# Nanobody design against lipooligosaccharide biosynthesis protein lex-1

The target was lipooligosaccharide biosynthesis protein lex-1 from Pasteurellaceae. The site was a helix near the end of its sequence, together with the loop that follows.

Target sequence: MLPIYVIHIDSATERADSIRQQFDNLKIEFEFFPAINAKKTPNHPLFSHYNAKKHFQRKGRNLSSGELGCYASHYSTWKKCLELNQPIIVLEDDVTILENFKDIYTNAERIIQKYDFVWLHKNHRSDDKVIVESIDAFSIAKFYRDYFCAQGYLITPKAAKQLLTYCEEWIYPVDDQMGRFYENKIENYAIYPACIDHIASMESLIGDDRRGKKKLSFTSKIRREYFNLKDHCRRAWYNFCFKLGAEVD

Starting nanobody: ELQLVESGGGLVQAGGSLTVSCAASGRTLSLLPMGWSRQAPGKERELVAGIMIEESTIYADSVKGRFTISRDNAKNTLYLQMNSLKPEDTAMYYCAAMALIPLGESPFSSKDYWGQGTQVTVSG

Modelled complex:
Amino acid sequence: MLPIYVIHIDSATERADSIRQQFDNLKIEFEFFPAINAKKTPNHPLFSHYNAKKHFQRKGRNLSSGELGCYASHYSTWKKCLELNQPIIVLEDDVTILENFKDIYTNAERIIQKYDFVWLHKNHRSDDKVIVESIDAFSIAKFYRDYFCAQGYLITPKAAKQLLTYCEEWIYPVDDQMGRFYENKIENYAIYPACIDHIASMESLIGDDRRGKKKLSFTSKIRREYFNLKDHCRRAWYNFCFKLGAEVD
Amino acid sequence: ELQLVESGGGLVQAGGSLTVSCAASGRTLSLLPMGWSRQAPGKERELVAGIMIEESTIYADSVKGRFTISRDNAKNTLYLQMNSLKPEDTAMYYCAAMALIPLGESPFSSKDYWGQGTQVTVSG
């Protein structure tokens, strides 16, 4: 059975209680994984990976303290996966674990024989997908739009090593950088139907980072739009090749 | 509306050569990414060759050095030249094209177009 790590912020006791109750009801063991809090440890060694200049060029803003801590926390789970040399399941602590999660958990060893990374939650950006395999009560789908939010995923040491390599420089938010399947060599597979959902009633604990600066120079706006267009073209070509039958190496 | 029609398939002996063609109508092929895919009975579809907007090409390892993808924009036709054919090349060969910005769609969407396929059978 695969280890389950739930990234947890110490001050979110309601989230911890929710996770414990949900896993108790399912009779599944898990372990909390301490989140890195950028406000409490602003000089954490992992933050040296952050390249603010490149991130700003691409996103038109900087990572918030919350995003930086989130990146470091997920990054640490990939290091843990590699250290253990076995596949793991990673969850954030603000999720609802749906009834079908048990089916995925009991079949996880079958899944990792063919797939090195699998999203466990919905693709909130798009439902455009193809079913690549059916396994009893669920399927594995390839989604054509990049995921955002890193609420839950299954990951092998091979994919963890690839993410650590690709993410040597932090130039996007962690969920965006994980979701760049057309560049990071990790195919965009997901469980279908999803087995993890977002807890809407607990939505505000991280806060709303959309209040950041929106005053960009003309040059910065053009540069950001250049990267967006480049990403669109690369994603479209990658997906076209996938539909033709190209294999991911 | 773009339509793709493959032709030129048939029976050929191992070691032989064959050219399959994909004629387009309804729109020009210039500046469209295109490719050839194949599927043998009971097997998954696999990429054979692709050609990008700027004419750079890719090939599956199994056909590299034996197959050549090309297009003739004046004839609005995509080609696949297949040399040194082997029995394992036996498959239905499909032509495909991608429009990055289809009419009436978001400027960041794409649409794929597929032909009906042409059968290539390699004996021997």
């Amino acid at each position: 059975m695969l280890p389950i790590y739930v990234i947890h912020i110490d001050s979110a006791t309601e989230r911890a209680d929710s996770i414990r109750q949900q896993f108790d009801n399912l009779k599944i063991e898990f372990e909390f994984f301490p989140a890195i809090n950028a406000k409490k440890t602003p000089n954490h060694p992992l933050f040296s990976h952050y390249n603010a200049k490149k991130h700003f060029q691409r996103k038109g803003r900087n990572l918030s303290s919350g995003e930086l801590g989130c990146y470091a926390s997920h990054y640490s789970t990939w290091k843990k996966c590699l250290e253990l040399n076995q596949p793991i399941i990673v969850l954030e602590d603000d999720v609802t674990i749906l009834e079908n999660f048990k089916d995925i958990y009991t079949n996880a060893e079958r899944i990792i024989q063919k797939y090195d990374f699998v999203w466990l939650h919905k693709n909130h950006r798009s439902d455009d997908k193809v079913i690549v395999e059916s396994i009893d009560a669920f399927s594995i789908a390839k989604f054509y739009r990049d995921y955002f939010c890193a609420q839950g995923y299954l990951i092998t040491p091979k994919a963890a090593k690839q993410l650590l390599t690709y993410c040597e420089e932090w130039i996007y938010p962690v969920d965006d950088q994980m979701g760049r399947f057309y560049e990071n060599k990790i195919e965009n597979y997901a469980i279908y139907p999803a087995c993890i959902d977002h807890i809407a009633s607990m939505e505000s604990l991280i806060g709303d980072d959309r209040r950041g600066k929106k005053k960009l120079s003309f040059t910065s706006k053009i540069r950001r739009e250049y990267f967006n267009l480049k990403d669109h073209c690369r994603r479209a070509w990658y997906n076209f090749c996938f539909k033709l039958g190209a294999e991911v190496d | 509306e773009l339509q793709l029609v493959e032709s030129g398939g048939g029976l050929v002996q191992a070691g032989g050569s064959l050219t399959v063609s994909c004629a387009a109508s309804g729109r020009t092929l210039s500046l469209l990414p295109m490719g050839w895919s194949r599927q043998a009975p009971g097997k998954e579809r696999e990429l054979v060759a692709g050609i990008m907007i700027e004419e750079s090409t890719i090939y599956a390892d199994s056909v590299k050095g034996r197959f050549t993808i090309s297009r003739d924009n004046a004839k609005n036709t995509l080609y696949l030249q297949m040399n040194s054919l082997k029995p394992e090349d036996t498959a239905m060969y499909y032509c495909a094209a991608m429009a990055l910005i289809p009419l009436g769609e978001s400027p960041f969407s794409s649409k794929d177009y597929w032909g009906q396929g042409t059968q290539v059978t390699v004996s021997g």

All structures and effects on binding were predicted in silico, not measured. Numbering is sequential along each chain, with no antibody scheme, and every edit was made in the binder.

The target helix presented L229, H232, A236, W237, F240, K243 and L244. The nanobody's CDR loops covered most of this largely hydrophobic face, while its framework held the end around target L244.

## Trial 1: M34Y and S109Q

Binder M34 in CDR1 grazed target F240, and S109 in CDR3 grazed target H232. Changed to tyrosine and glutamine, they gave a variant that underperformed the start in silico. Both contacts stayed marginal, leaving the decline unexplained.

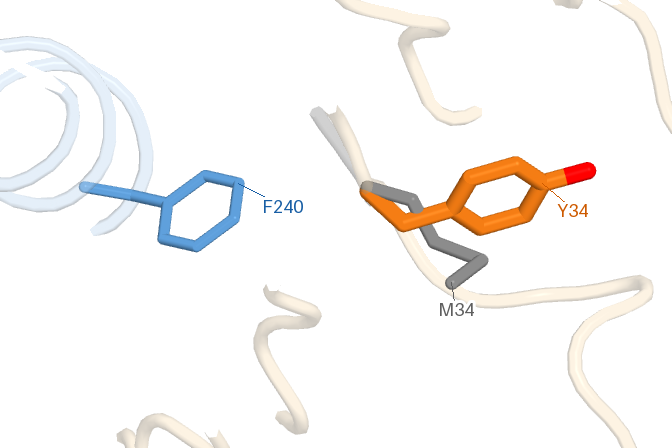
M34Y beside target F240, with the old side chain gray, the new one orange and the target blue. The close-ups each come from a single predicted structure, whose polar contacts are dashed; the text counts only contacts that most of the models share.

## Trial 2: I51L and M98V

Leucine replaced I51 in CDR2, which brushed target W237, and valine replaced M98 in CDR3, which rested against target A236 and F240. The calculation strongly disfavored the pair. No reliable binding geometry emerged. Short, beta-branched valine may have lacked methionine's reach, although neither edit was tested alone.

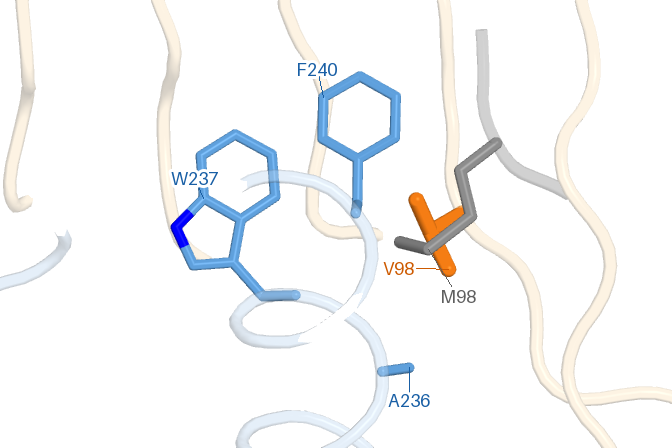
M98V with target A236, W237 and F240.

## Trial 3: I58L and F108Y

I58 in CDR2, lying against target W237, became leucine. F108 in CDR3, which contacted target L229 and H232 and hydrogen-bonded to the latter through its backbone, became tyrosine. Predicted binding was essentially unchanged. Both conservative replacements kept those interactions, and binder L100 gained contact with target H232, but the start remained the best design so far.

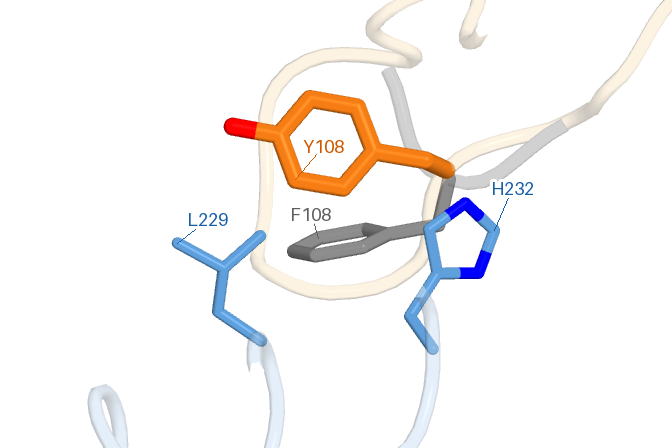
F108Y with target L229 and H232.

## Trial 4: I58Y and F108S

Here I58, beside target W237, became tyrosine, and F108, against target L229 and H232, became serine. Binding was predicted to weaken sharply, and the nanobody could not be placed with confidence. Losing the ring at 108 or crowding the tryptophan from 58 could each have been responsible.

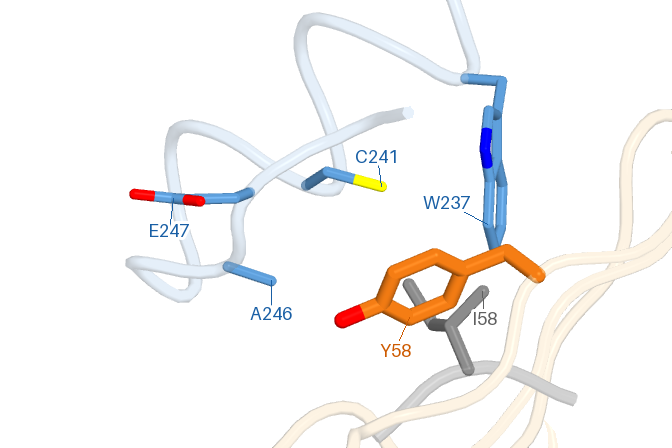
I58Y with target W237, C241, A246 and E247.

## Trial 5: M98L and D112E

M98, against target A236 and F240, became leucine, while D112 in CDR3, salt-bridged to target K243, became glutamate. This variant underperformed badly in silico, with no dependable model of the complex. Glutamate keeps the charge but adds a carbon, which might have misaligned the bridge; this trial could not separate the edits.

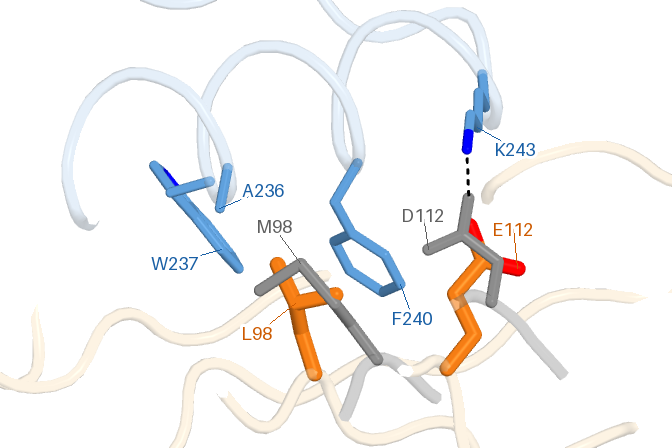
M98L and D112E with target A236, W237, F240 and K243.

## Trial 6: I51M and M98I

Methionine replaced I51, at the edge of target W237, and isoleucine replaced M98, over target A236 and F240. The pair was heavily disfavored by the calculation, and its placement was uncertain. Like valine, isoleucine branches next to the backbone, a possibly awkward shape at 98, though position 51 had again changed too.

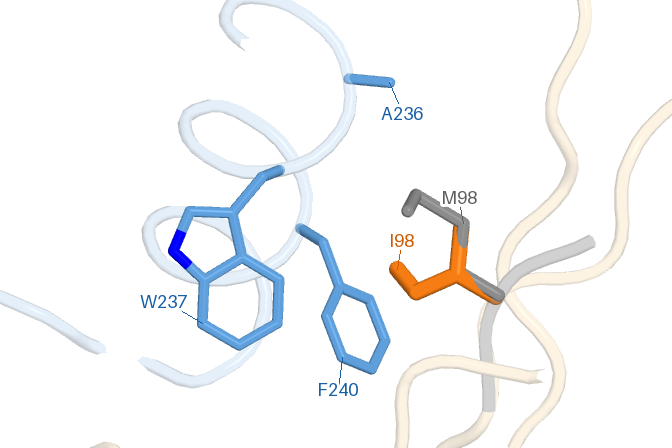
M98I laid onto the earlier design's pose, with target A236, W237 and F240.

## Trial 7: L32Y and M98L

L32 in CDR1, without persistent target contact, became tyrosine, and M98, on target A236 and F240, became leucine. The variant outperformed the start in silico and became the best design so far.

L98 kept both contacts and also reached target W237. Binder S109 gained a backbone hydrogen bond to target H232, and D112 met target F240. Leucine plausibly fitted better between the aromatic rings, although Y32, still without a lasting contact, may have helped indirectly. In hindsight, D112E was the likelier liability in trial 5.

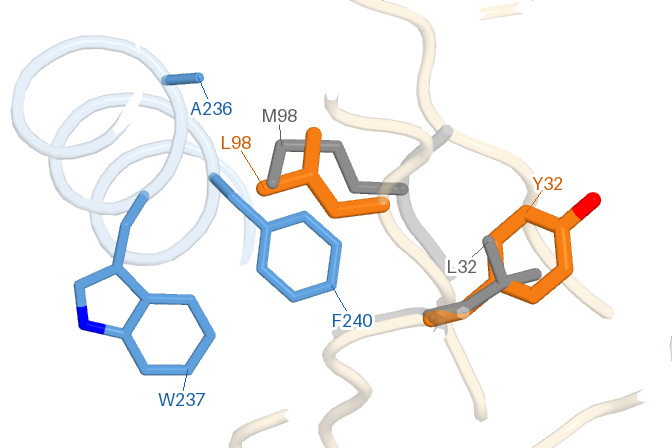
M98L and L32Y with target A236, W237 and F240.

## Trial 8: M34L and M52L

Leucines replaced M34, now skimming target W237 and F240, and M52 in CDR2, which leaned on target W237. A large loss of binding was predicted against the best design so far. Without a trustworthy complex, contacts could not show which methionine mattered.

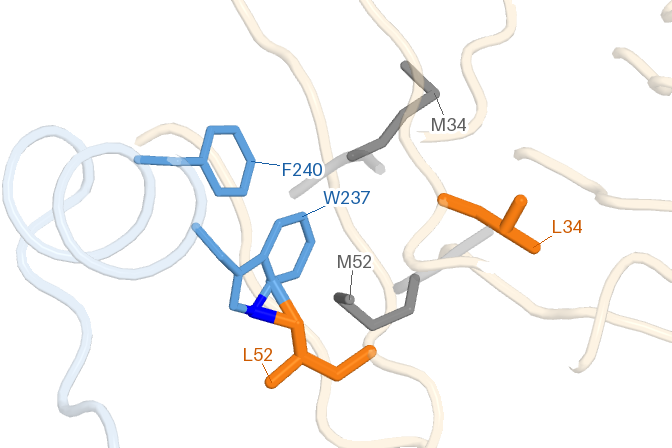
M52L and M34L with target W237 and F240.

## Trial 9: L98S and S110Y

L98, nestled among target A236, W237 and F240, became serine. S110 in CDR3, lightly touching target H232 and A236, became tyrosine. The calculation disfavored the result.

Y110 settled against target A236, but S98 retained only F240. Binder L100 lost target C233, S109 lost its hydrogen bond, and D112 lost target F240. Small, polar serine probably left the hydrophobic patch poorly covered, though the tyrosine may also have disturbed the loop.

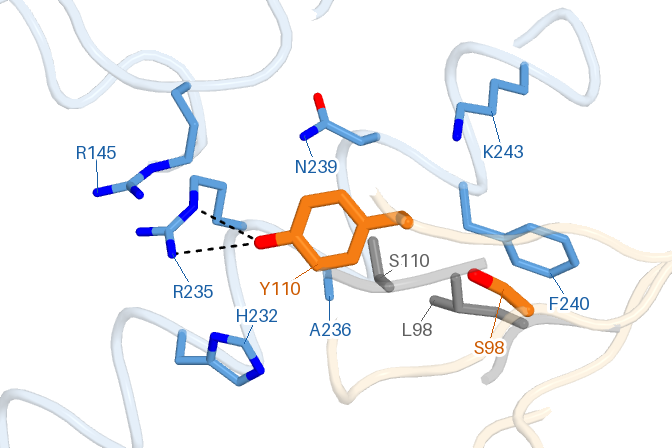
S110Y and L98S, with the old binder laid onto the new pose, near target H232, A236 and F240.

## Trial 10: P33G and L100V

P33 in CDR1, against target W237, became glycine. L100 in CDR3, which contacted target C233 and made a backbone hydrogen bond to H232, became valine. The edits were predicted to strengthen binding and joined L32Y and M98L in the best design so far.

Both new residues made only glancing contacts, G33 with target W237 and F240, and V100 with target H232, C233 and A236. These did not explain the gain; perhaps smaller residues let the loops settle more easily.

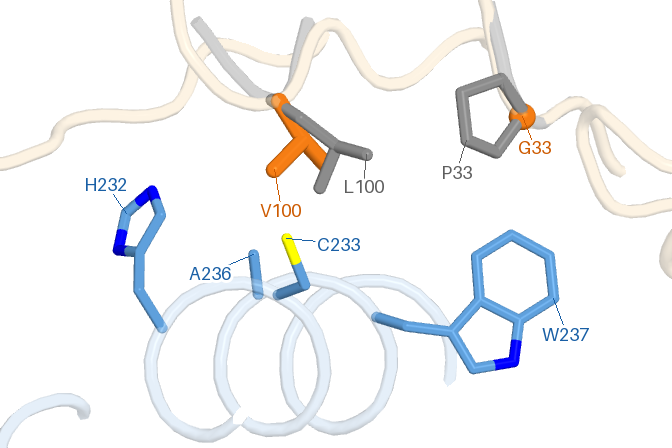
L100V and P33G with target H232, C233, A236 and W237.

## Trial 11: A97F and F108N

Phenylalanine replaced A97 in CDR3, which grazed target F240, and asparagine replaced F108, on target L229 and H232. In silico, the variant underperformed by a wide margin and had no convincing bound arrangement. As in trial 4, a polar residue had displaced the ring at 108, but bulk at 97 was another possible cause.

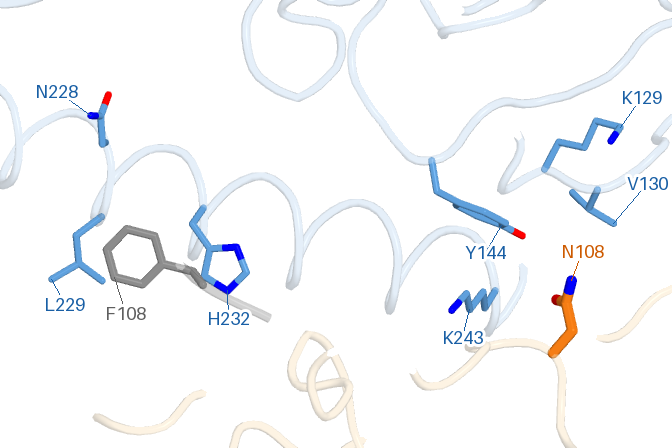
F108N laid onto the earlier design's pose, with target residues including N228, L229 and H232.

## Trial 12: M52L and F108Y

M52, on target W237, became leucine, and F108, on target L229 and H232, became tyrosine. The calculation was roughly indifferent, and neither edit was kept. The contacts survived, with Y108 adding target N228. This apparent tolerance of L52 cast suspicion on M34L in trial 8, although the background differed.

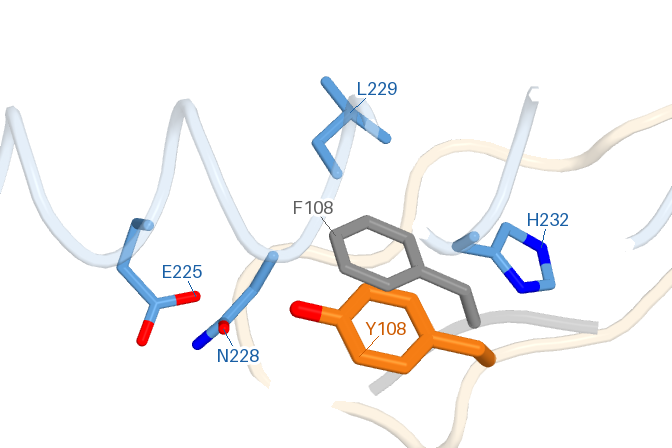
F108Y with target E225, N228, L229 and H232.

## Trial 13: A97L and L98I

Leucine replaced A97, just touching target F240, and isoleucine replaced L98, among target A236, W237 and F240. Predicted binding weakened greatly, and the docking geometry was unresolved. The result echoed earlier concerns about bulk at 97 and beta-branching at 98 without distinguishing them.

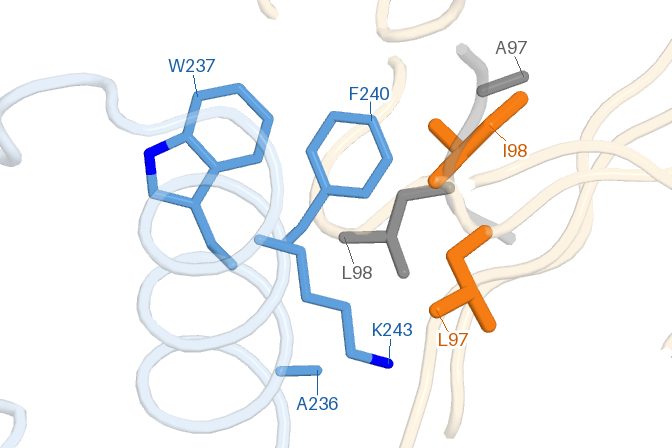
L98I and A97L with target A236, W237, F240 and K243.

## Trial 14: I51L and I101T

I51, brushing target W237, became leucine, and I101 in CDR3, brushing target H232, became threonine. The variant underperformed in silico.

The nanobody shifted, leaving L51 near target F240 and T101 near target A236. Binder M52, I58 and L98 gained target F240, C241 and K243, respectively. However, framework S37 and R45 lost their packing against target L244, and A96 lost target F240. Those losses apparently outweighed the gains.

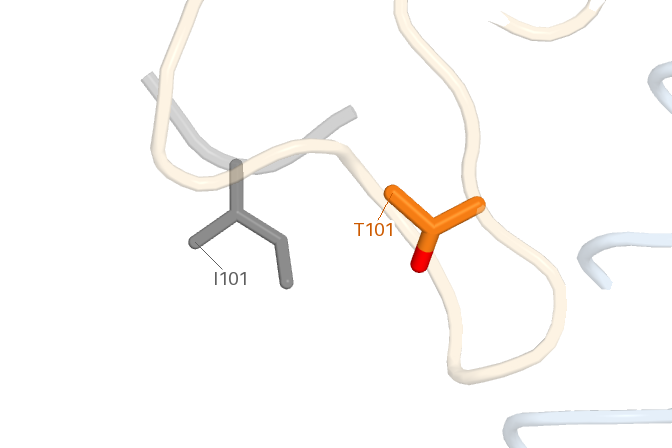
I101T, with the old binder laid onto the new pose and no target residue close enough to draw.

## Trial 15: I101W and S109K

Tryptophan replaced I101, at the fringe of target H232, and lysine replaced S109, whose backbone bonded to that histidine. Predicted binding held about level, so the edits were not retained. W101 lay against target L229, H232 and C233, while K109 lost the hydrogen bond, possibly cancelling any benefit.

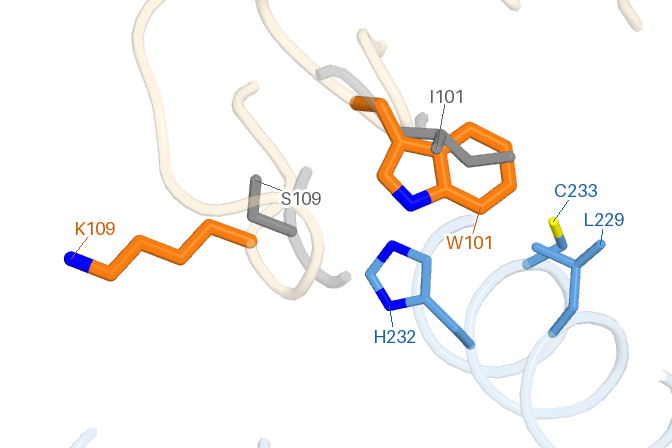
I101W and S109K with target L229, H232 and C233.

## Trial 16: G35S and L98Y

G35 in CDR1, marginally touching target F240 and L244, became serine, and L98, against target A236, W237 and F240, became tyrosine. The calculation strongly disfavored this combination and found no credible placement. Either enlargement could have crowded target F240.

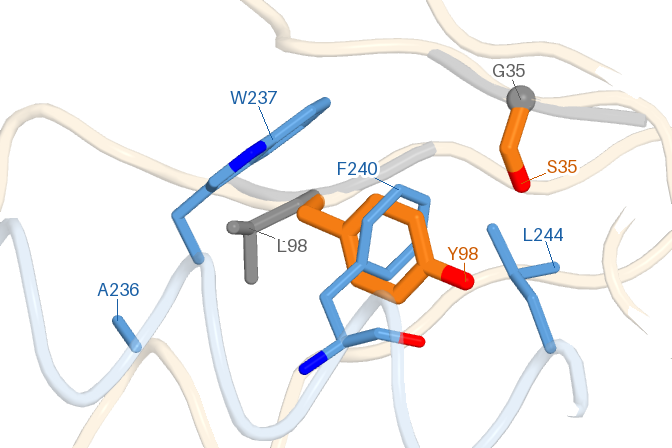
L98Y and G35S laid onto the earlier design's pose, with target A236, W237, F240 and L244.

## The final design: L32Y, P33G, M98L and L100V

The best design overall came from trial 10. It outperformed the start in silico and had a confidently predicted interface.

Final sequence: ELQLVESGGGLVQAGGSLTVSCAASGRTLSLYGMGWSRQAPGKERELVAGIMIEESTIYADSVKGRFTISRDNAKNTLYLQMNSLKPEDTAMYYCAALAVIPLGESPFSSKDYWGQGTQVTVSG

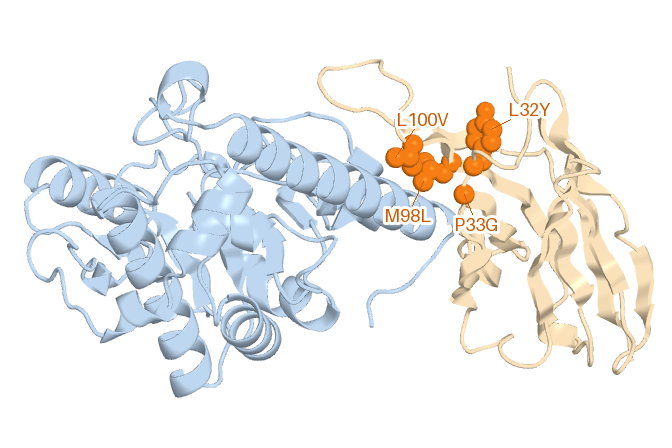
The final complex, with the target pale blue, the binder pale orange and side chains that differ from the start as orange spheres.

## What this target wants from a binder

The predictions favored close hydrophobic coverage of target A236, W237 and F240, supplied by leucine at binder 98, alanine at 96, and methionine or possibly leucine at 52. They also favored an aromatic ring at 108 against target L229 and H232, with the S109 backbone bonding to that histidine.

At the helix end, the preferred models kept binder D112 salt-bridged to target K243. Framework S37, R45, L47 and W114 surrounded target L244, with L47 making backbone hydrogen bonds to target L244 and G245.

Because edits came in pairs, individual preferences remain inferences. The calculations favored G33 with V100, despite their lighter contacts. They disfavored designs with beta-branched, small polar or aromatic residues at 98, small polar residues at 108, bulk at 97, glutamate at 112, or replacements at 34 and 51. Extra contact alone did not reliably improve predicted binding.